Sequence edits to an antibody Fv modelled against a Thermogladius AbrB/MazE/SpoVT family protein

Target, an AbrB/MazE/SpoVT family DNA-binding domain-containing protein from Thermogladius (possibly a single domain of it): MSQEKKETGEAKESKIEISKLLAIVPPASELKKKETSLKEKRIRVQHDPGVDPSKLKIPSELAKILGVKDGDTVELVVAGKRKFTYTAQVFESNDLNIVLAHPDELVRNGVANNSIATVRKAHA

Starting Fv: VH: EVQLLESGGGLVQPGGSLRLSCAASGLTLSSYEMTWVRQAPGKGLEWVSGIEGGSGDEYYADSVKGRFTISRDNSKNTLYLQMNSLRAEDTAVYYCAKENDNYFYIDYWGQGTLVTVSS VL: DIQMTQSPSSLSASVGDRVTITCRSSQGIIKDLAWYQQKPEKAPQSLIYAASNLESGVPSRFSGSGSGTDFTLTISNLQPEDFATYYCQQTFSTRPTFGGGTKVEIK

Modelled complex:
């Protein structure tokens, strides 16, 4: 059974709001780590042999929502299985639910054409 | 004709368990994202859990995480929701639902099955 | 999670009226928004997908608009059968949350 990560130490967020009230600004290095929001969108990944194997083609409007610029590092996450890391290649598309990737690595890892996945900006 | 038929609802005491089933016909369950959506009496819709088609990845609302488990049996074309450690606030009609491939909205709903958690 | 805020929670209107229901998301969701209609003691039914596309069989008096964070469902020429509760849902993420609903009552 694949579950979203259940932390072994339970979080009691329903009773504790103090951390939000007392969120003293951490050192700048820690703040920069937190600036990379965990914004992500579910999409279908389509195989396209014309895409460079190191790149993921992402619709321009989707890239804006995710905070992704052309050339940024992005992750394609097939939840419960694997993360695949790509360089973003932004393109114009009317279908914001589709990203394009070269098939070789995906096929080797059991990610079929039109598989549902999540795309997000990579953590720094 | 696509049909989603929920069953397994009933009256259960707090702390108890119940398994809901959703038998699908007219579609191959494992080809689609399937979800459970609940509605407490007189209240709005609440997304509870989802399972992705080919990958089988599972997603849960925070209110049920660690207590509920979504699963499917492809040989029976049946979706399940195992509900453990039930609480009074879990009282609701539970709908089985299918998401559309292209736009991820729910295009088919079951009729719902009532779960009542009460002493 | 993406919070969806629906307004108003209820309204009353007369047959023939134009009514407007709003839905706001806590972050940008492009046009990944659906609307559902639920009549009393029935399962919900899809009404609009991708913010503005009518589901098959939905009367043309229903329309949806918006993008980003602000979305609107409009019913022109309200009919007695439009008495129902309407819900928005974001379809952007793998945790597709609903708005709180808007009950439309016919005077």
């Amino acid at each position: 059974m694949s579950q979203e990560k259940k932390e072994t130490g339970e979080a009691k967020e329903s009773k504790i709001e103090i951390s939000k009230l007392l969120a003293i600004v951490p050192p700048a290095s820690e703040l920069k780590k937190k600036e990379t929001s965990l914004k992500e969108k579910r999409i279908r990944v389509q195989h396209d042999p014309g895409v460079d194997p190191s790149k993921l083609k992402i619709p321009s409007e989707l890239a804006k929502i995710l905070g992704v610029k052309d050339g940024d590092t992005v992750e394609l996450v097939v939840a419960g299985k694997r993360k695949f890391t790509y360089t973003a290649q932004v393109f114009e598309s009317n279908d914001l639910n589709i990203v394009l990737a070269h098939p070789d690595e995906l096929v080797r890892n059991g990610v079929a054409n039109n598989s549902i996945a999540t795309v997000r900006k990579a953590h720094a | 004709e696509v049909q989603l038929l929920e069953s397994g609802g009933g009256l259960v005491q707090p702390g108890g368990s119940l398994r809901l089933s959703c038998a699908a016909s007219g579609l191959t369950l494992s080809s689609y994202e399937m979800t459970w959506v609940r509605q407490a009496p007189g209240k709005g819709l609440e997304w509870v859990s989802g399972i992705e088609g080919g990958s089988g990845d599972e997603y849960y609302a925070d209110s049920v995480k660690g207590r509920f488990t979504i699963s499917r049996d492809n040989s029976k074309n049946t979706l399940y929701l195992q509900m453990n450690s039930l609480r009074a606030e879990d009282t609701a009609v539970y709908y089985c639902a299918k998401e559309n491939d292209n736009y991820f909205y729910i295009d088919y709903w079951g009729q719902g099955t009532l779960v009542t958690v009460s002493s | 999670d993406i919070q969806m805020t629906q307004s108003p929670s209820s309204l009353s209107a007369s047959v023939g009226d134009r009514v407007t229901i709003t839905c706001r998301s806590s972050q940008g969701i492009i046009k990944d928004l659906a609307w559902y209609q639920q009549k009393p003691e029935k399962a919900p039914q899809s009404l609009i997908y991708a913010a503005s596309n009518l589901e098959s069989g939905v009367p043309s008096r229903f329309s949806g608009s918006g993008s980003g964070t602000d979305f609107t469902l409009t019913i022109s020429n309200l009919q007695p059968e439009d008495f129902a509760t309407y819900y928005c849902q974001q379809t952007f993420s793998t945790r597709p949350t609903f708005g709180g609903g808007t009950k439309v009552e016919i005077k």

The site centred on a target strand running from Glu40 to Arg44, which carried the basic side chains Lys41, Arg42 and Arg44. Around it lay Ile116 on another strand, Ile65 on a helix, and Ala79 and Asn97 in loops. Binder residues are marked HC (heavy chain) or LC (light chain), and unmarked residues belong to the target. Numbering is sequential along each chain and follows no antibody scheme.

All structures, and all judgements of whether binding rose, fell or held, were computed rather than measured. Each trial was made on, and compared with, the best design up to that point, called the parent sequence.

Trial 1. HC E33V and LC I30V were made together. HC Glu33, in CDR-H1, had rested against Ile116, and LC Ile30, in CDR-L1, against Leu62, Ile65 and Leu96. The predicted outcome was no real change in binding, and the parent sequence was retained. HC Val33 still met Ile116, while the shorter LC Val30 reached only Ile65. The pose shifted, and LC Ser93 lost its backbone hydrogen bond to Arg42. Either these contacts mattered little or the two edits offset each other.

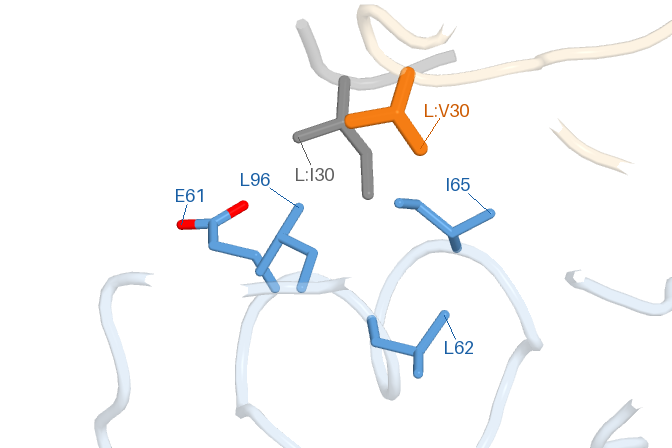
LC I30V near Glu61, Leu62, Ile65 and Leu96, with the old side chain gray, the new one orange and target residues blue, as in all close-ups. Dashes in these pictures mark polar contacts in a single prediction; the text goes by what most predictions agree on, which may be fewer bonds.

Trial 2. HC N102G removed a CDR-H3 side chain from a residue whose backbone had hydrogen-bonded to Asn97. The models flagged a possible neutral effect on affinity, and the edit was not kept. HC Gly102 made the same bond, and in the shifted pose the backbone of LC Thr91 gained one to Arg42. A main-chain contact can survive the loss of a side chain, which probably explained the tolerance.

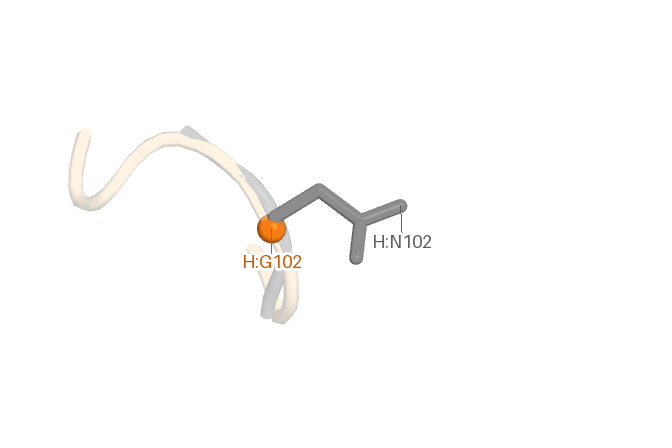
HC N102G, with the old binder laid onto the new pose and no target residue close enough to be drawn.

Trial 3. HC E52W was paired with LC D32K. HC Glu52, in CDR-H2, had packed against Ile116, and LC Asp32, in CDR-L1, had formed a salt bridge with Lys41. Against the parent sequence, the pair was predicted to lose heavily on binding and was discarded. The variant could not be placed reliably on the target. A lysine facing Lys41 would turn attraction into repulsion, and tryptophan may have crowded Ile116, but the blame could not be apportioned.

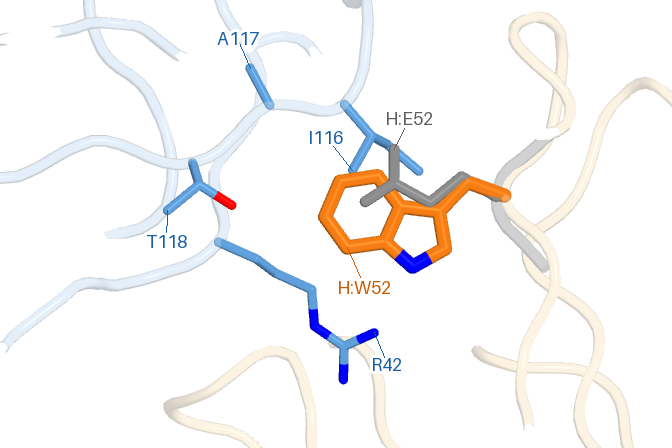
HC E52W, with the variant laid onto the earlier pose beside Arg42, Ile116, Ala117 and Thr118.

Trial 4. LC S93R altered a CDR-L3 serine that had bonded to Arg42 through its backbone. The computed outcome was a loss of binding, so the parent sequence stood. No dependable model of the complex emerged. A long, positively charged side chain may have been hard to accommodate where a small one had sat beside Arg42.

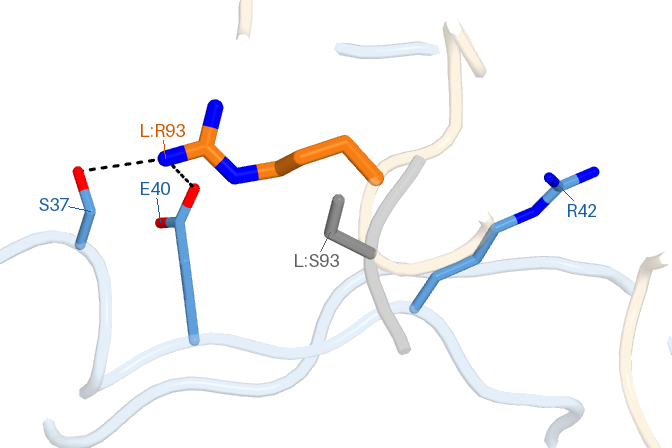
LC S93R near Ser37, Glu40 and Arg42.

Trial 5. HC F104Y added a hydroxyl to the CDR-H3 ring that had lain against Arg42, Ile43 and Asn97. The prediction flagged a possible affinity loss, and the edit was dropped. The binding pose was too uncertain for contacts to be read. Sensitivity to so small an addition suggested a close-fitting site with little room, or no partner, for a polar group.

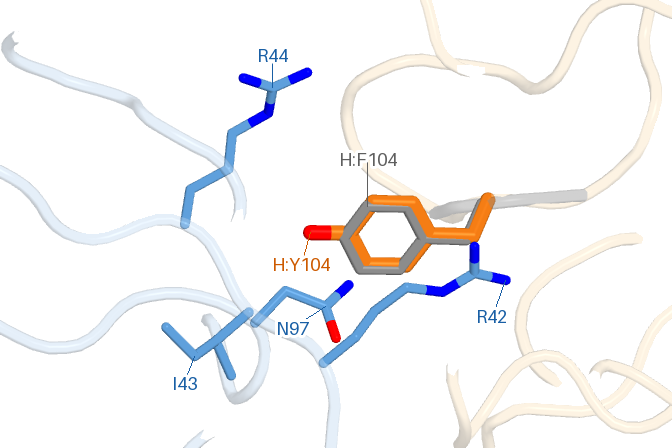
HC F104Y, with the variant laid onto the earlier pose among Arg42, Ile43, Arg44 and Asn97.

Trial 6. HC D101N neutralised a CDR-H3 aspartate that had held Arg44 by a salt bridge and a backbone hydrogen bond. Against the parent sequence, it likely won on predicted binding, and it was carried forward. The pose shifted, leaving HC Asn101 only grazing Arg44 and Ile116. These contacts did not explain the gain. One possibility was that the salt bridge had not repaid the cost of drawing a charge out of water.

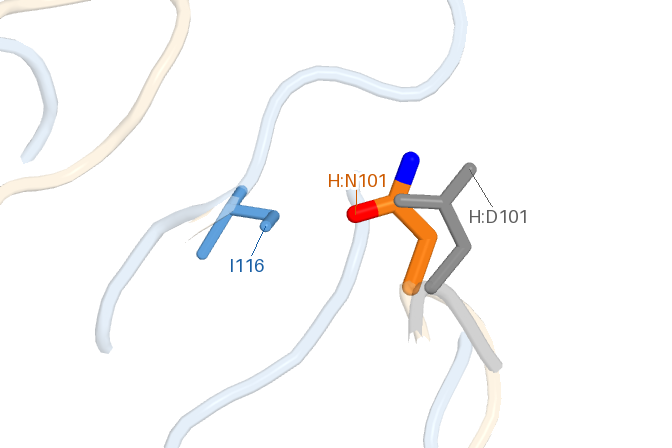
HC D101N near Ile116, with the old binder laid onto the new pose.

Trial 7. HC D57L and LC G28F each introduced a hydrophobic side chain. HC Asp57, in CDR-H2, had packed against Ala79, and LC Gly28, in CDR-L1, had only brushed Ile65. The modelled outcome was a loss of binding, and neither edit was retained. LC Phe28 settled against Ile65, but HC Leu57 found no consistent partner in the shifted pose. The new packing may not have compensated for the lost contact with Ala79, although the edits were not tested separately.

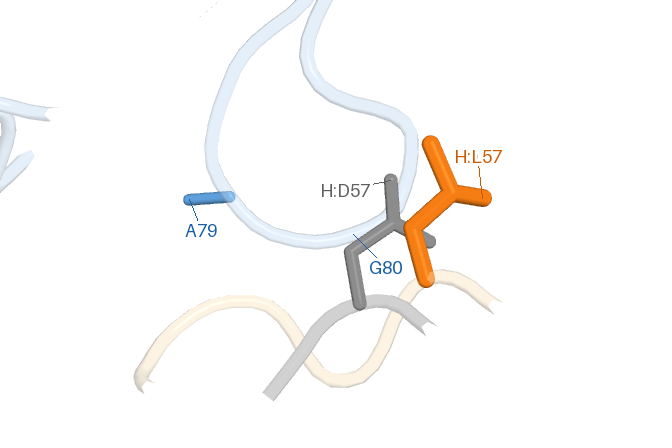
HC D57L beside Ala79 and Gly80.

Trial 8. HC E52D/G54K changed two CDR-H2 positions. HC Glu52 had leaned on Ile116, whereas HC Gly54 had made no lasting contact with the target. The models flagged a possible affinity gain, a large one, and the variant became the parent sequence. The pose shifted, and HC Asp52 formed a salt bridge with Arg44 and a hydrogen bond to the Ile116 backbone while still packing against that residue. HC Lys54 skimmed the stretch from Ala112 to Ser115, and HC Tyr59 gained a hydrogen bond to the Ala79 backbone. The shorter acid plausibly placed its carboxylate better, but neither edit could be credited alone.

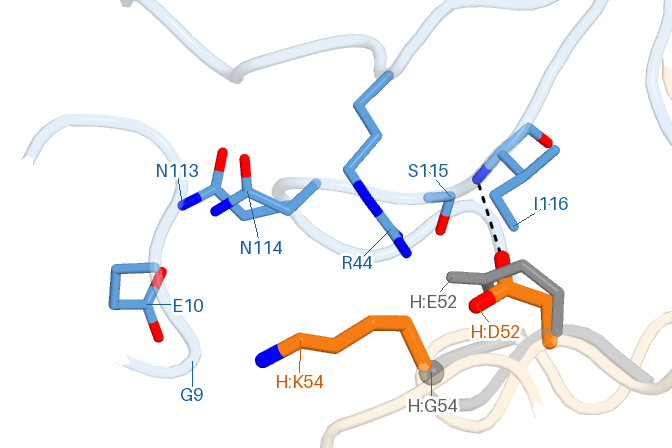
HC E52D/G54K near Arg44 and Asn113 to Ile116, with the old binder laid onto the new pose.

Trial 9. HC D52N/D57E neutralised one CDR-H2 acid and lengthened another. HC Asp52 had engaged Arg44 and Ile116, and HC Asp57 by then packed against Val78 and Ala79 and formed a salt bridge with Arg82. Against the parent sequence, the pair was expected to lose by a wide margin on binding and was set aside. HC Asn52 held no stable contact, and HC Glu57 stayed on Ala79 and bonded to the Gly80 backbone but no longer paired with Arg82. As the pose moved, HC Asn102 met Glu7, while HC Asn101 lost the hydrogen bond and packing it had established with Arg44. The loss of both salt bridges was a likely cause, suggesting that charge and reach mattered in this loop.

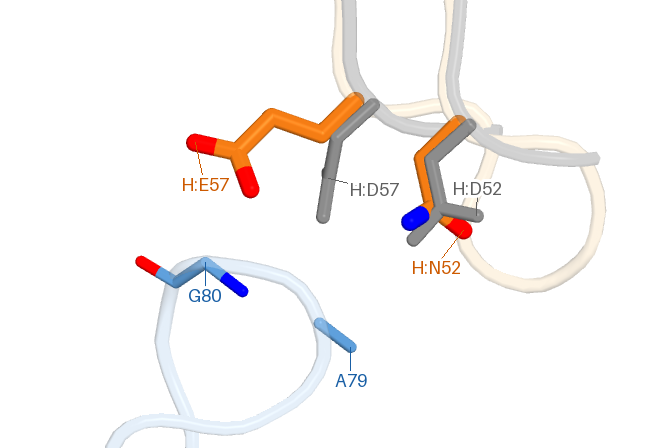
HC D52N/D57E, with Ala79 and Gly80 drawn and the old binder laid onto the new pose.

Trial 10. HC S55F enlarged a CDR-H2 serine that had lightly touched Gly110 and Ser115. The predicted outcome was a large loss of binding, and the serine was kept. HC Phe55 packed against Ala112, and the pose shifted. The ring may have pushed CDR-H2 from its preferred position, at a cost greater than the value of the added contact.

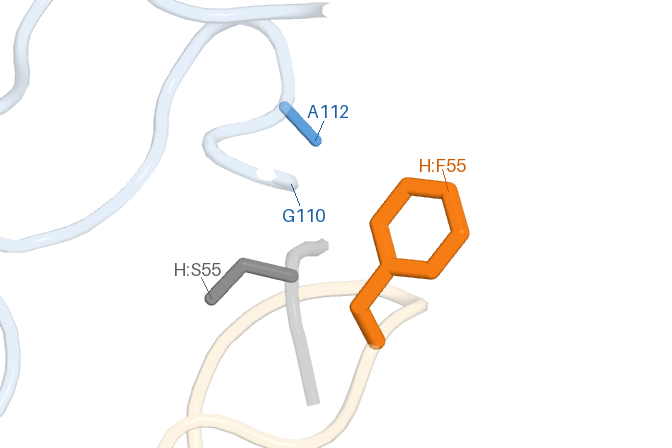
HC S55F near Gly110 and Ala112, with the old binder laid onto the new pose.

Trial 11. HC F104W enlarged the ring that now lay against Arg42, Ile43, Arg44 and Asn97. The calculation flagged a possible affinity loss, and the parent sequence was unchanged. HC Trp104 kept those partners and also reached Ile116, but the pose moved and HC Asn101 lost its hydrogen bond and packing with Arg44. As with tyrosine, the site seemed unable to take a larger ring without disturbance.

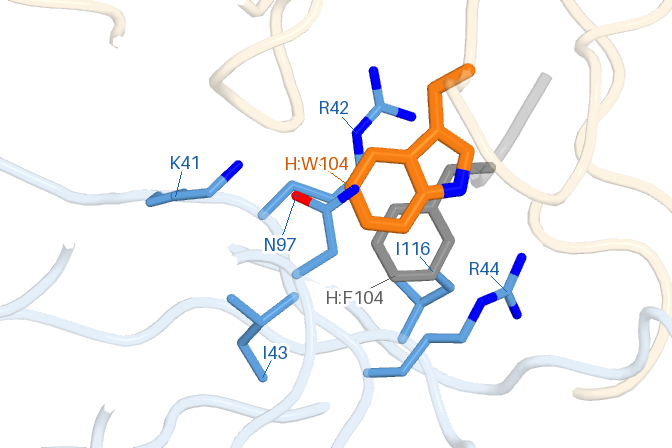
HC F104W among Lys41, Arg42, Ile43, Arg44, Asn97 and Ile116.

Trial 12. HC Y59E replaced the CDR-H2 tyrosine that had packed against Ala79 and hydrogen-bonded to its backbone. Against the parent sequence, it likely lost on computed binding and was not adopted. HC Glu59 made only glancing contact with Ala79 and Gly80, and in the altered pose HC Glu33 lost a salt bridge that it had formed with Arg42 in the parent sequence. A flexible acid was probably a poor substitute for a broad ring against this uncharged loop.

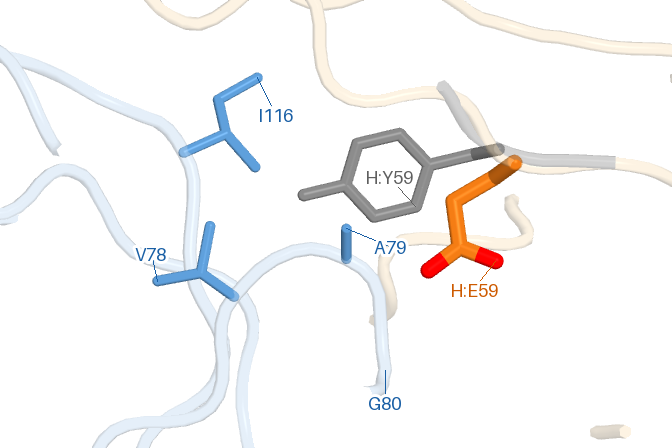
HC Y59E near Val78, Ala79, Gly80 and Ile116.

Trial 13. LC S93N put an amide in place of the serine whose backbone bonded to Arg42. The modelled outcome was a loss of binding, so the serine remained. LC Asn93 preserved that bond, although the pose shifted, and the contacts offered no clear explanation. Together with the arginine result, this hinted that the position preferred a small side chain.

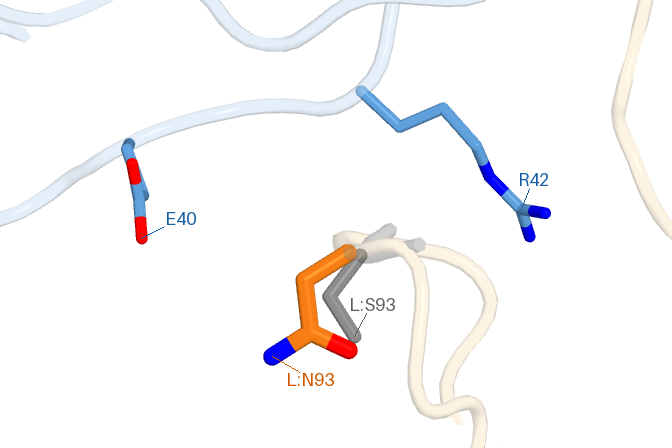
LC S93N beside Glu40 and Arg42.

Trial 14. HC Y59L substituted an aliphatic side chain for the tyrosine that had packed on and bonded to Ala79. The models flagged a possible affinity loss of large size, and the edit was rejected. The pose changed, and HC Leu59 had no regular contact with the target. Hydrophobic character alone appeared insufficient, since leucine lacked the reach, flat face and hydroxyl of tyrosine.

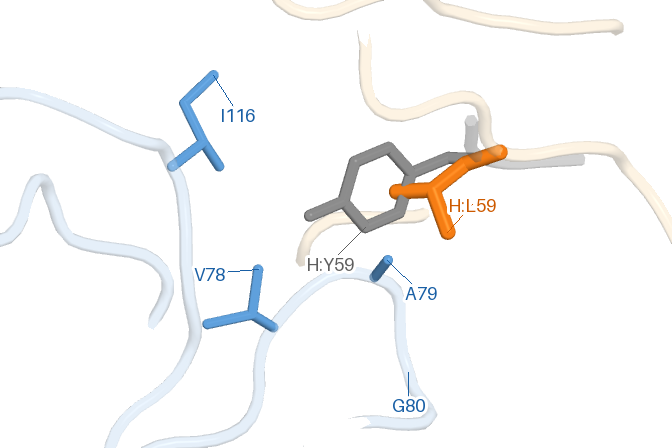
HC Y59L near Val78, Ala79, Gly80 and Ile116.

Trial 15. HC Y59D exchanged the same tyrosine, with its packing and hydrogen bond at Ala79, for a short acid. Against the parent sequence, it was predicted to lose heavily on binding and was not kept. HC Asp59 made no sustained contact, the pose shifted, and HC Asn101 ceased to pack against Arg44. Aspartate and leucine both fared worse than the longer glutamate, consistent with a need to span the gap to Ala79.

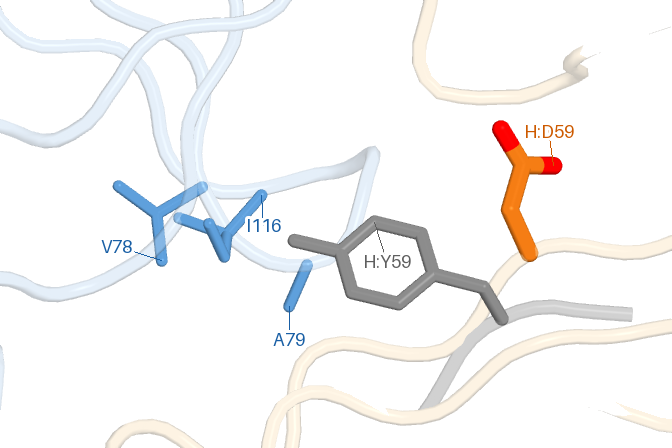
HC Y59D near Val78, Ala79 and Ile116.

Trial 16. HC F104K placed a lysine where the ring had contacted Arg42, Ile43, Arg44 and Asn97. The computed outcome was a large loss of binding, and the phenylalanine was retained. No trustworthy pose was obtained. The edit removed aromatic packing and presumably brought a positive charge close to the target's arginines, either of which could have been costly.

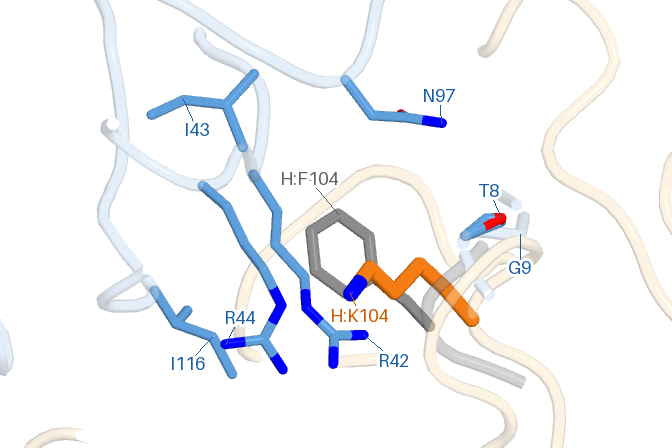
HC F104K, with Arg42, Ile43, Arg44, Asn97 and Ile116 among the residues drawn.

Trial 17. HC E33F replaced the CDR-H1 glutamate that had packed against Ile116 and formed a salt bridge with Arg42. The prediction flagged a possible affinity gain, large in size, and the edit was carried forward. HC Phe33 packed against Ile116; the salt bridge was gone, as was the backbone hydrogen bond from LC Ser93 to Arg42. A broad nonpolar ring probably suited Ile116 better than a carboxylate, while HC Glu99 still supplied a counter-charge for Arg42. The smaller valine had brought no gain here, although it was tried on an earlier parent sequence and with a second edit.

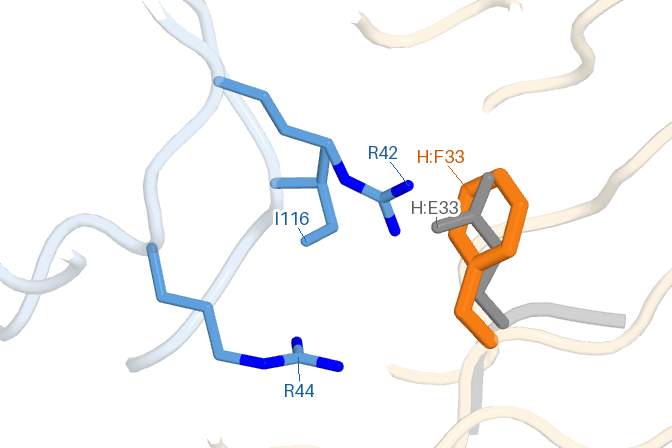
HC E33F near Arg42, Arg44 and Ile116.

The best design overall carried HC E33F/E52D/G54K/D101N with an unchanged LC. Its predicted binding was far better than that of the starting Fv, and its interface was modelled with confidence.

Final Fv: VH: EVQLLESGGGLVQPGGSLRLSCAASGLTLSSYFMTWVRQAPGKGLEWVSGIDGKSGDEYYADSVKGRFTISRDNSKNTLYLQMNSLRAEDTAVYYCAKENNNYFYIDYWGQGTLVTVSS VL: DIQMTQSPSSLSASVGDRVTITCRSSQGIIKDLAWYQQKPEKAPQSLIYAASNLESGVPSRFSGSGSGTDFTLTISNLQPEDFATYYCQQTFSTRPTFGGGTKVEIK

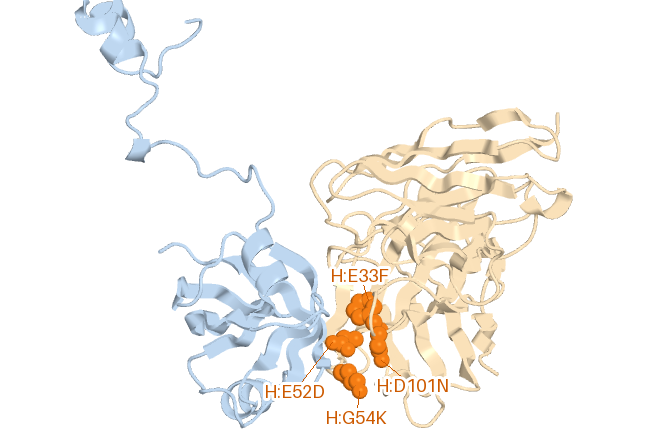
The whole final complex, with the target pale blue, the binder pale orange and the side chains that differ from the start shown as orange spheres.

The predictions favored a binder that covered Ile116 and the Glu40 to Arg44 strand together. At Ile116, they favored phenylalanine at HC 33 and a short acid at HC 52 bonding to the target backbone, the latter introduced together with HC Lys54, which packed against Asn114. HC 104 was best as phenylalanine, lying across Arg42 to Arg44, Asn97 and Ile116. The Ala79 loop was best served by the long aromatic side chain of HC Tyr59.

The final model paired HC Glu99 with Arg42, HC Asp57 with Arg82 and LC Asp32 with Lys41. Not every salt bridge was worth keeping, however, as neutral asparagine was preferred at HC 101 beside Arg44, and phenylalanine displaced the acid at HC 33. LC Phe92 packed against Glu40 and Lys41 and bonded backbone to backbone with Arg42, with LC Thr94 and LC Ile30 adding packing nearby; of these, only LC 30 was varied. HC 102 reached Asn97 through its backbone and tolerated glycine.

The predictions disfavored positive charge facing the basic strand, a larger or more polar residue at HC 104, leucine or an acid at HC 59, and enlargement of the serines at HC 55 and LC 93. Variants that replaced HC Asp57 or LC Asp32 also fared worse, though always alongside another edit.